The surface that the binder covered on this bacterial DUF2384 domain-containing protein combined helices and loops. Aromatic, aliphatic and acidic side chains lay around the turn between two helices, alongside a loop carrying histidine, alanine and methionine and a largely nonpolar stretch near the C-terminus.

The target sequence was: MIQAEKIAEVMGVTCRIHSLFDLAETVAHGLPKKALQATIKHLTLDSETAKLISNQLVPPATFKRRKTRLSPQESERVERLARVYATALDVWDDDDDTRQFLFAPHAMLNQKRPIDVAFTELGARQIEQILSNIKYGLPA

The binder was a nanobody (VHH), which started as: QLQLVESGGGLVQAGGSMRLSCAASGSIRNTFVGWHRQAPGKQRELVAAILSKTTRYDDSVKGRFTISRDNTKNTVYLQMNSLKVEDTAVYYCARHDVFTDYRTYWGQGTQVTVSS

Folding the sequences together gives this model.
């Protein structure tokens, strides 16, 4: 299980997050609006891709209406992708390799890309399991 | 087809050192790479593996063997120090694909013989 601090780093959150409980409370309260952009900046360097993912997480009209914080539901979606990124970064130890994993078709996902699968909680769990198997499940 | 070619094996006296190399015909950047060995009459067993910043060693070789890799040369190394007679085996390089086909690719093996 990836440490909550690593997830918080991806989201650019400076709150006192030292546990998954702290992270869950922060998400339930609503992440600061900046967490969206911070997470997207990690996920991709391509501006068109960034716009597409950003709009899927928080529609632009909705984002404009937010004063300082995202809704809890929007925050859950942002945290999910940040968690997947942090988990992948822990395995690959390089931003470019992490992005290559997230954006390339994967055989265990029926040739779907991990990033596309990660937009649902079950999909994110599937990606996290693949990453755990990579990190800890050395072949016999 | 990805190919793995081991080199560096041979005969060495106990207490000696030897370095194995495994050259891959393609990128090893996003893969598990490692070394296994098979002694006569025994099953092939993991010796060492590397992924990202994580290394793993069989308990019998900890502190004596070091795995490393050079992604620019697509090459994996196993530095073997303080060799013992029980280290005698055929050493196999392995690459485990976690992207396209989720298969393990094996080299042909290289014999390491440690004499007393």
């Amino acid at each position: 299980m990836i440490q909550a601090e690593k997830i918080a780093e991806v989201m650019g959150v400076t709150c006192r997050i030292h546990s998954l409980f702290d992270l869950a409370e922060t998400v339930a309260h609503g992440l600061p609006k900046k967490a969206l952009q911070a997470t997207i900046k990690h996920l991709t360097l391509d501006s068109e891709t960034a716009k597409l993912i950003s709009n899927q997480l928080v529609p632009p009209a909705t984002f404009k209406r937010r004063k300082t914080r995202l809704s809890p539901q929007e925050s859950e979606r942002v945290e999910r992708l940040a968690r997947v990124y942090a988990t992948a970064l822990d395995v690959w130890d390089d931003d470019d390799d992490t992005r290559q994993f997230l954006f390339a078709p994967h055989a265990m996902l029926n040739q779907k890309r991990p990033i596309d699968v990660a937009f649902t909680e079950l999909g994110a769990r599937q990606i996290e399991q693949i990453l755990s198997n990579i990190k800890y499940g050395l072949p016999a | 087809q990805l190919q793995l070619v081991e080199s560096g094996g041979g005969l060495v006296q106990a207490g000696g050192s030897m370095r194995l190399s495994c050259a891959a015909s393609g990128s090893i950047r996003n893969t598990f790479v490692g070394w296994h060995r098979q002694a006569p009459g025994k099953q092939r067993e993991l010796v060492a593996a590397i992924l990202s910043k994580t290394t793993r060693y069989d308990d019998s070789v900890k502190g004596r063997f070091t795995i490393s890799r050079d992604n620019t040369k697509n090459t994996v190394y196993l530095q073997m120090n303080s060799l013992k007679v029980e280290d005698t085996a055929v050493y196999y390089c392995a690459r485990h694909d976690v992207f396209t086909d989720y298969r393990t690719y094996w080299g042909q093996g290289t014999q390491v013989t440690v004499s007393s």

Residues were numbered sequentially along each chain, not by an antibody scheme. All structures and binding effects described here were computed, and none was measured in an experiment. Each candidate carried one swap and was compared with the best design so far.

The first candidate changed asparagine 30 to leucine in CDR1, and predicted affinity rose sharply. The starting design could not be placed reliably on the target, whereas the binder's new Leu30 nestled against target Trp92, Asp97, Gln100 and Phe101. A nonpolar side chain probably suited these aromatic rings better than an amide, which is costly to pull out of water. The swap was kept.

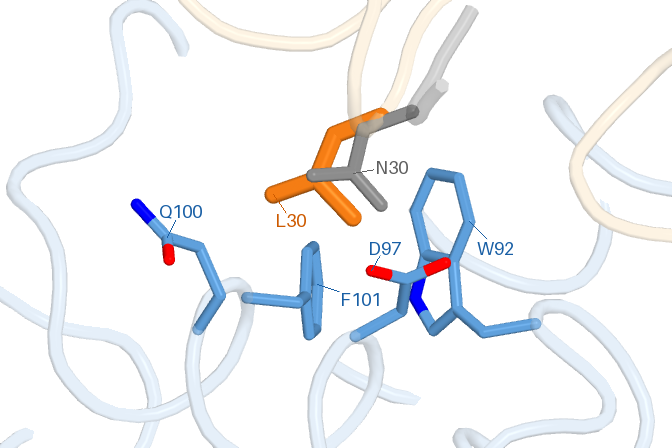
Asparagine 30 to leucine, with the old side chain gray, the new one orange, and target Trp92, Asp97, Gln100 and Phe101 blue. Here and below, any dashes link polar atoms that lie close in one sampled model; only those that persist from model to model count as bonds in the text.

Swapping serine 52 to tyrosine in CDR2 was predicted to weaken binding greatly. Serine had rested against target Trp92 and hydrogen-bonded to its backbone and to Asp97. With tyrosine, no dependable binding arrangement emerged, suggesting that the ring did not fit where the small hydroxyl group had. Serine stayed.

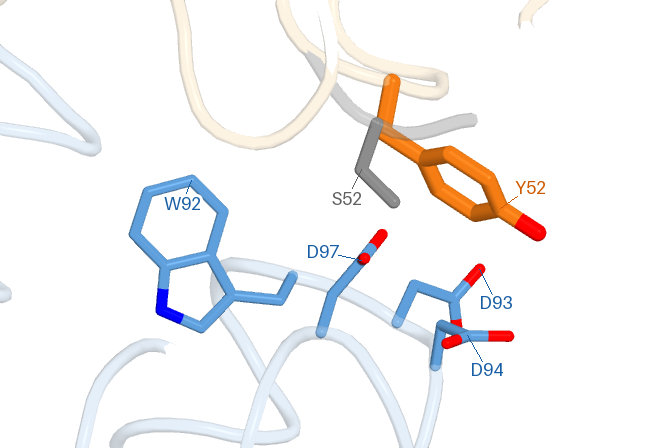
Serine 52 to tyrosine, beside target Trp92, Asp93, Asp94 and Asp97.

With phenylalanine 99 to isoleucine in CDR3, the modelled interface improved. Both residues touched target Phe101 and His106 and made a backbone-to-backbone hydrogen bond with Ala107, but isoleucine traded contact with Ala104 for Trp92. Its branched shape may have fitted better among the target's rings, and it was carried forward.

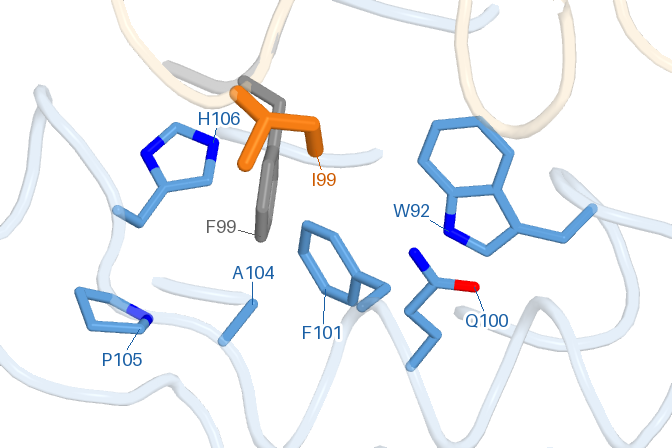
Phenylalanine 99 to isoleucine, among target Trp92, Phe101, Ala104 and His106.

A candidate changing histidine 96 to leucine in CDR3 was predicted to bind worse. Either side chain lay against target Pro139, so the contacts did not explain the difference. Histidine was retained.

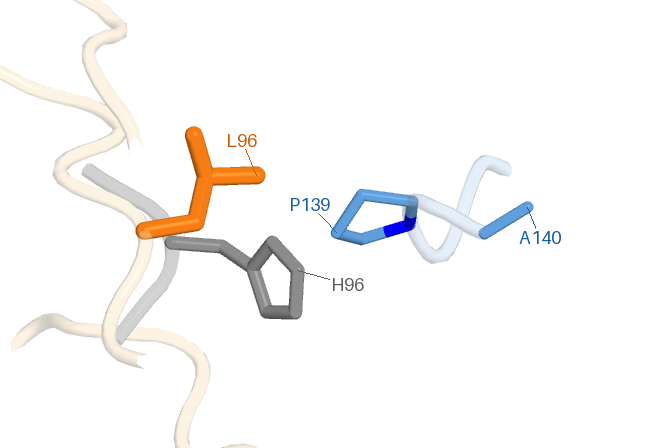
Histidine 96 to leucine, near target Pro139 and Ala140.

Changing phenylalanine 32 to tryptophan in CDR1 was predicted to strengthen binding. Phenylalanine had leaned on target Ile134 and Pro139; tryptophan covered Leu138 and Pro139 and hydrogen-bonded to the backbone of Ile134. The likely advantage was the indole NH, a donor that phenylalanine lacks, set in a broad nonpolar ring. This became the best design so far.

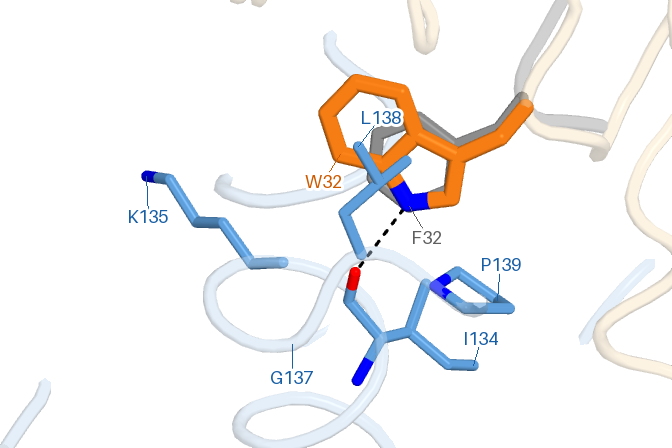
Phenylalanine 32 to tryptophan, with target Ile134, Leu138 and Pro139.

The swap of arginine 29 to asparagine in CDR1 left predicted affinity essentially unchanged. A salt bridge to target Asp97 gave way to a hydrogen bond and close contact with the same residue, so a neutral polar partner apparently served about as well as a charged one. Arginine remained.

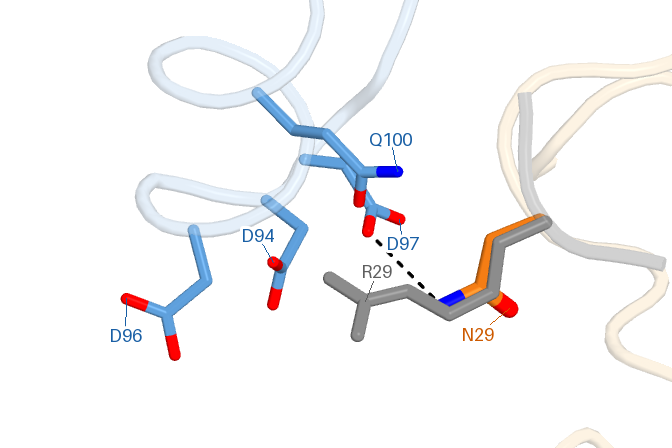
Arginine 29 to asparagine, near target Asp94, Asp96, Asp97 and Gln100.

After a change of valine 98 to tyrosine in CDR3, predicted affinity fell. Tyrosine preserved the backbone hydrogen bond to target His106 and the contact with Ile134, and added a bond to the Gly137 backbone. Elsewhere, binder Arg29 gained contact with target Gln100, but binder Arg56 lost its bond to the backbone of target Lys135. Accommodating the ring may have cost more than the new contacts returned, and valine stayed.

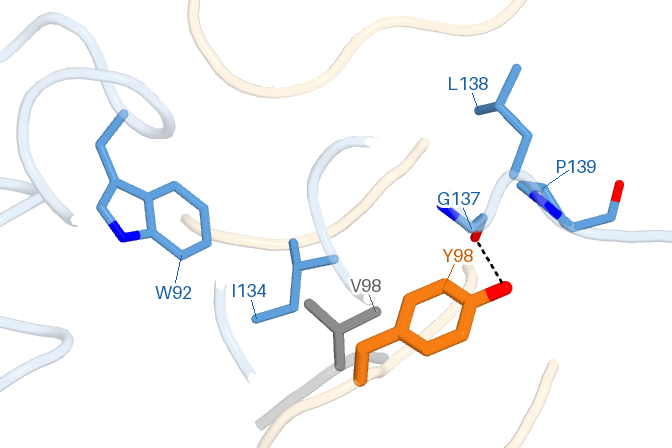
Valine 98 to tyrosine, with target Trp92, Ile134 and Gly137.

When the swap was tyrosine 102 to phenylalanine in CDR3, the modelled interface deteriorated. Tyrosine had lain along target His106, Ala107 and Met108, while phenylalanine reached only the latter two. The hydroxyl seemed to extend or position the side chain along this loop, and tyrosine was kept.

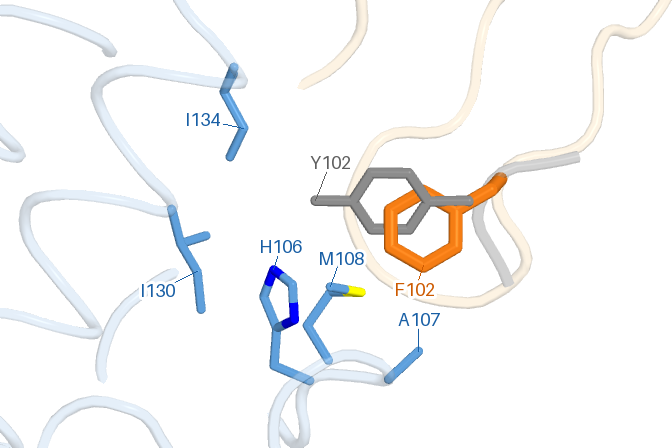
Tyrosine 102 to phenylalanine, beside target His106, Ala107 and Met108.

Going from leucine 30 to tryptophan was predicted to weaken binding. The indole still met target Trp92 and Gln100 and exchanged Asp97 for Phe101 and His106, but the binder shifted. Its Arg29, Trp32 and His96 gained contacts, while its Arg56 and Val98 lost hydrogen bonds to target Lys135 and His106, respectively, and its Ile99 left target Trp92. The ring was probably too bulky to fit without disturbing these neighbours. Leucine stayed.

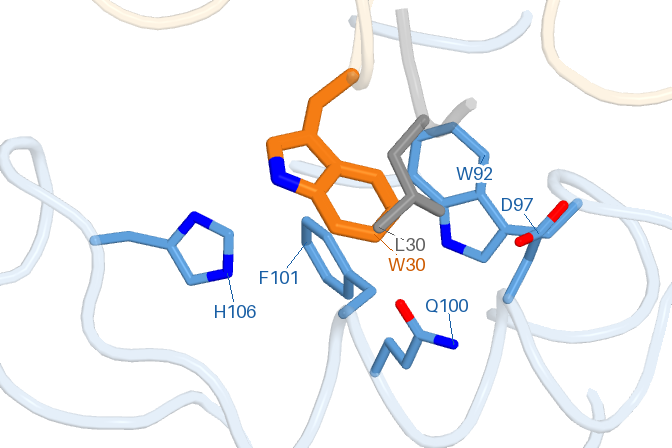
Leucine 30 to tryptophan, among target Trp92, Asp97, Gln100, Phe101 and His106.

The candidate with leucine 51 to isoleucine in CDR2 was predicted to bind about as well as the best design so far. Leucine had touched target Trp92 and Ile134, and isoleucine touched only Trp92, implying that the Ile134 contact from this position mattered little. The swap was not adopted.

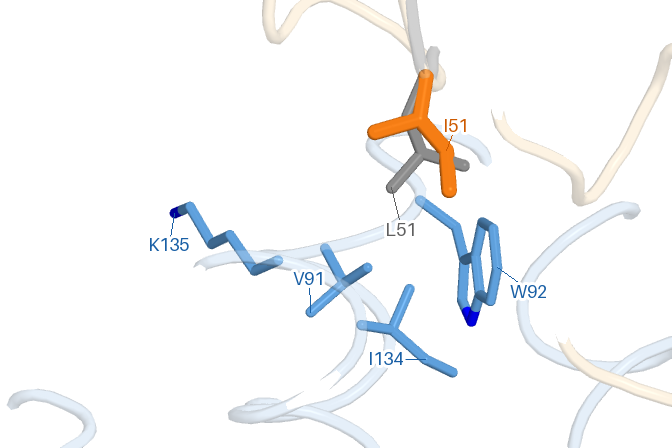
Leucine 51 to isoleucine, near target Val91, Trp92 and Ile134.

With tryptophan 32 to leucine, predicted affinity fell. Leucine still sat against target Leu138 and Pro139, but its side chain could not hydrogen-bond to the Ile134 backbone. Like the comparison with phenylalanine, this suggested that nonpolar contact supplied only part of the indole's value. Tryptophan was retained.

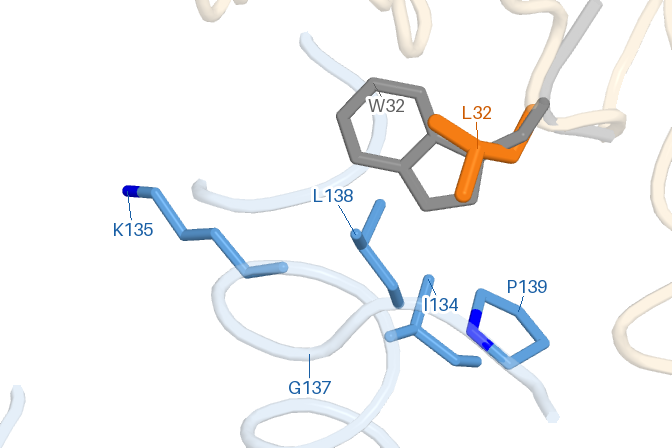
Tryptophan 32 to leucine, with target Ile134, Leu138 and Pro139.

On swapping tyrosine 102 to valine, the modelled interface deteriorated severely. The ring's contacts with target His106, Ala107 and Met108 disappeared, and valine found no lasting partner. Although nonpolar, it was presumably too short to reach the loop, and the swap was dropped.

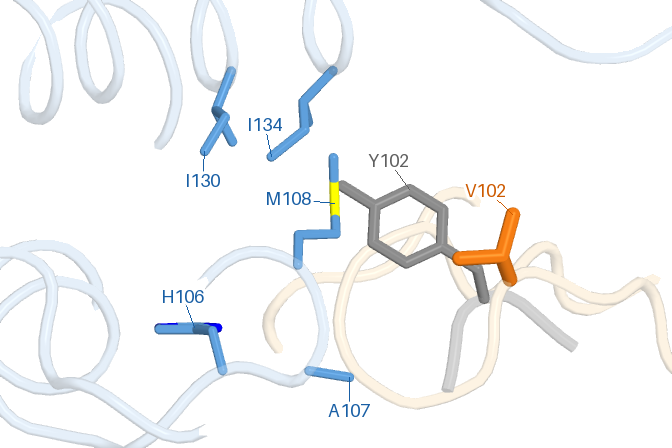
Tyrosine 102 to valine, beside target His106, Ala107 and Met108.

A candidate carrying aspartate 101 to threonine in CDR3 was predicted to bind worse. Aspartate had only grazed target Ala107, and threonine made no consistent contact. So small a difference did not account for the outcome. Aspartate remained.

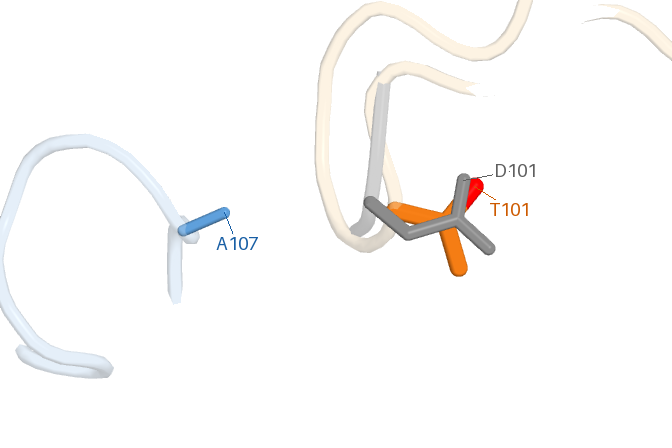
Aspartate 101 to threonine, near target Ala107.

Changing tyrosine 102 to asparagine made predicted affinity fall steeply. Asparagine had no stable hold on the target, and binder Val98 and Ile99 lost their backbone hydrogen bonds to target His106 and Ala107. New contacts from binder Leu30, Lys53 and Ile99 did not compensate. Since phenylalanine had cost less than either smaller residue, the aromatic ring appeared to be the main requirement here. Tyrosine stayed.

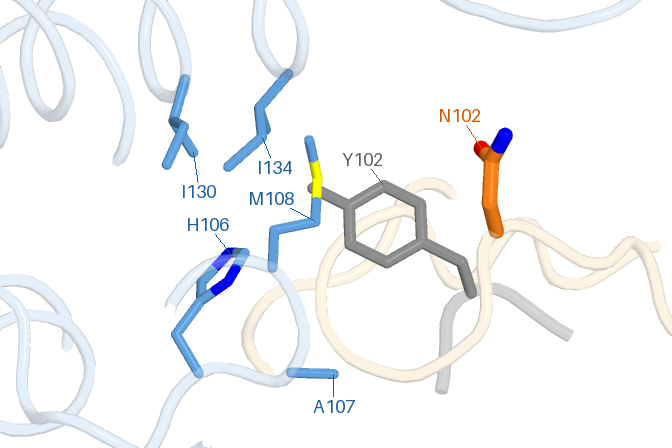
Tyrosine 102 to asparagine, with target His106, Ala107 and Met108.

The swap of lysine 53 to threonine in CDR2 improved the modelled interface. Both residues touched target Asp93, but a hydrogen bond replaced the salt bridge, and binder Arg56 gained a bond to the backbone of target Leu138. The shorter side chain may have sacrificed less flexibility on binding or let CDR2 settle more favorably. Threonine was carried forward.

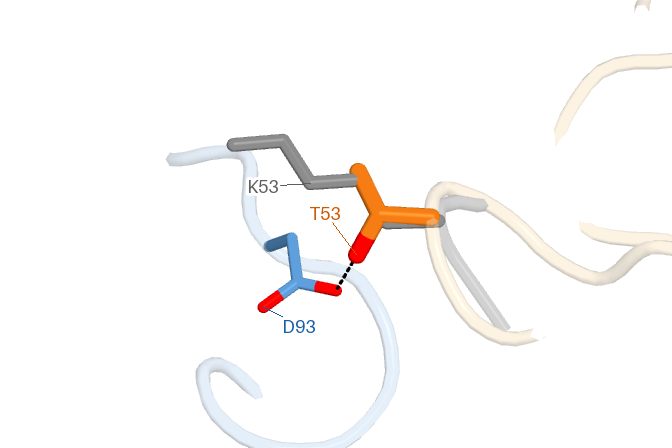
Lysine 53 to threonine, beside target Asp93.

With valine 98 to asparagine, the candidate was predicted to bind far worse. The backbone hydrogen bond to target His106 survived, but contact with Ile134 did not. Binder Leu30, Leu46 and Leu51 made new contacts, while binder Ala49 left target Pro139, Leu51 left target Trp92, and Thr53 lost its bond to target Asp93. Taken with the tyrosine result, this pointed to a need for a compact nonpolar side chain. Valine was kept.

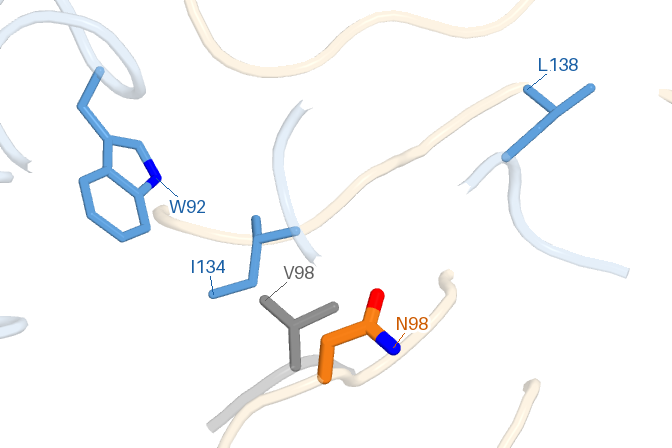
Valine 98 to asparagine, near target Trp92, Ile134 and Leu138.

The best design overall combined asparagine 30 to leucine, phenylalanine 32 to tryptophan, lysine 53 to threonine and phenylalanine 99 to isoleucine. It had a confidently modelled interface and was predicted to bind far better than the start.

Its sequence was: QLQLVESGGGLVQAGGSMRLSCAASGSIRLTWVGWHRQAPGKQRELVAAILSTTTRYDDSVKGRFTISRDNTKNTVYLQMNSLKVEDTAVYYCARHDVITDYRTYWGQGTQVTVSS

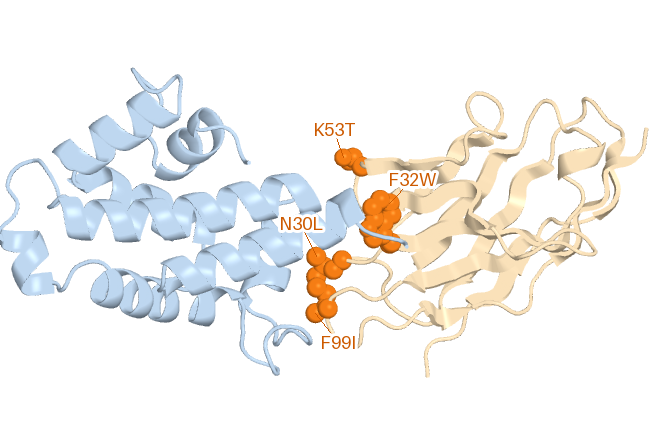
The whole final complex, with the target pale blue, the binder pale orange and side chains that differ from the start as orange spheres.

Against this target, the predictions favored moderately sized aliphatic side chains on the binder: Leu30 and Ile99 against target Trp92, and Val98 against target Ile134. They favored aromatic rings bearing a polar group in two places, with binder Trp32 bonding to the target's Ile134 backbone and binder Tyr102 lying along the target's His106 to Met108 loop. Near the acidic turn they preferred the binder's small hydroxyl residues Ser52 and Thr53, and salt bridges from positions 29 and 53 appeared dispensable. Binder His96 and Asp101 were worth keeping, though their contacts did not show why. The predictions argued against bulky rings at binder positions 30, 52 and 98, asparagine at 30 or 98, and loss of the ring at 32 or, especially, 102.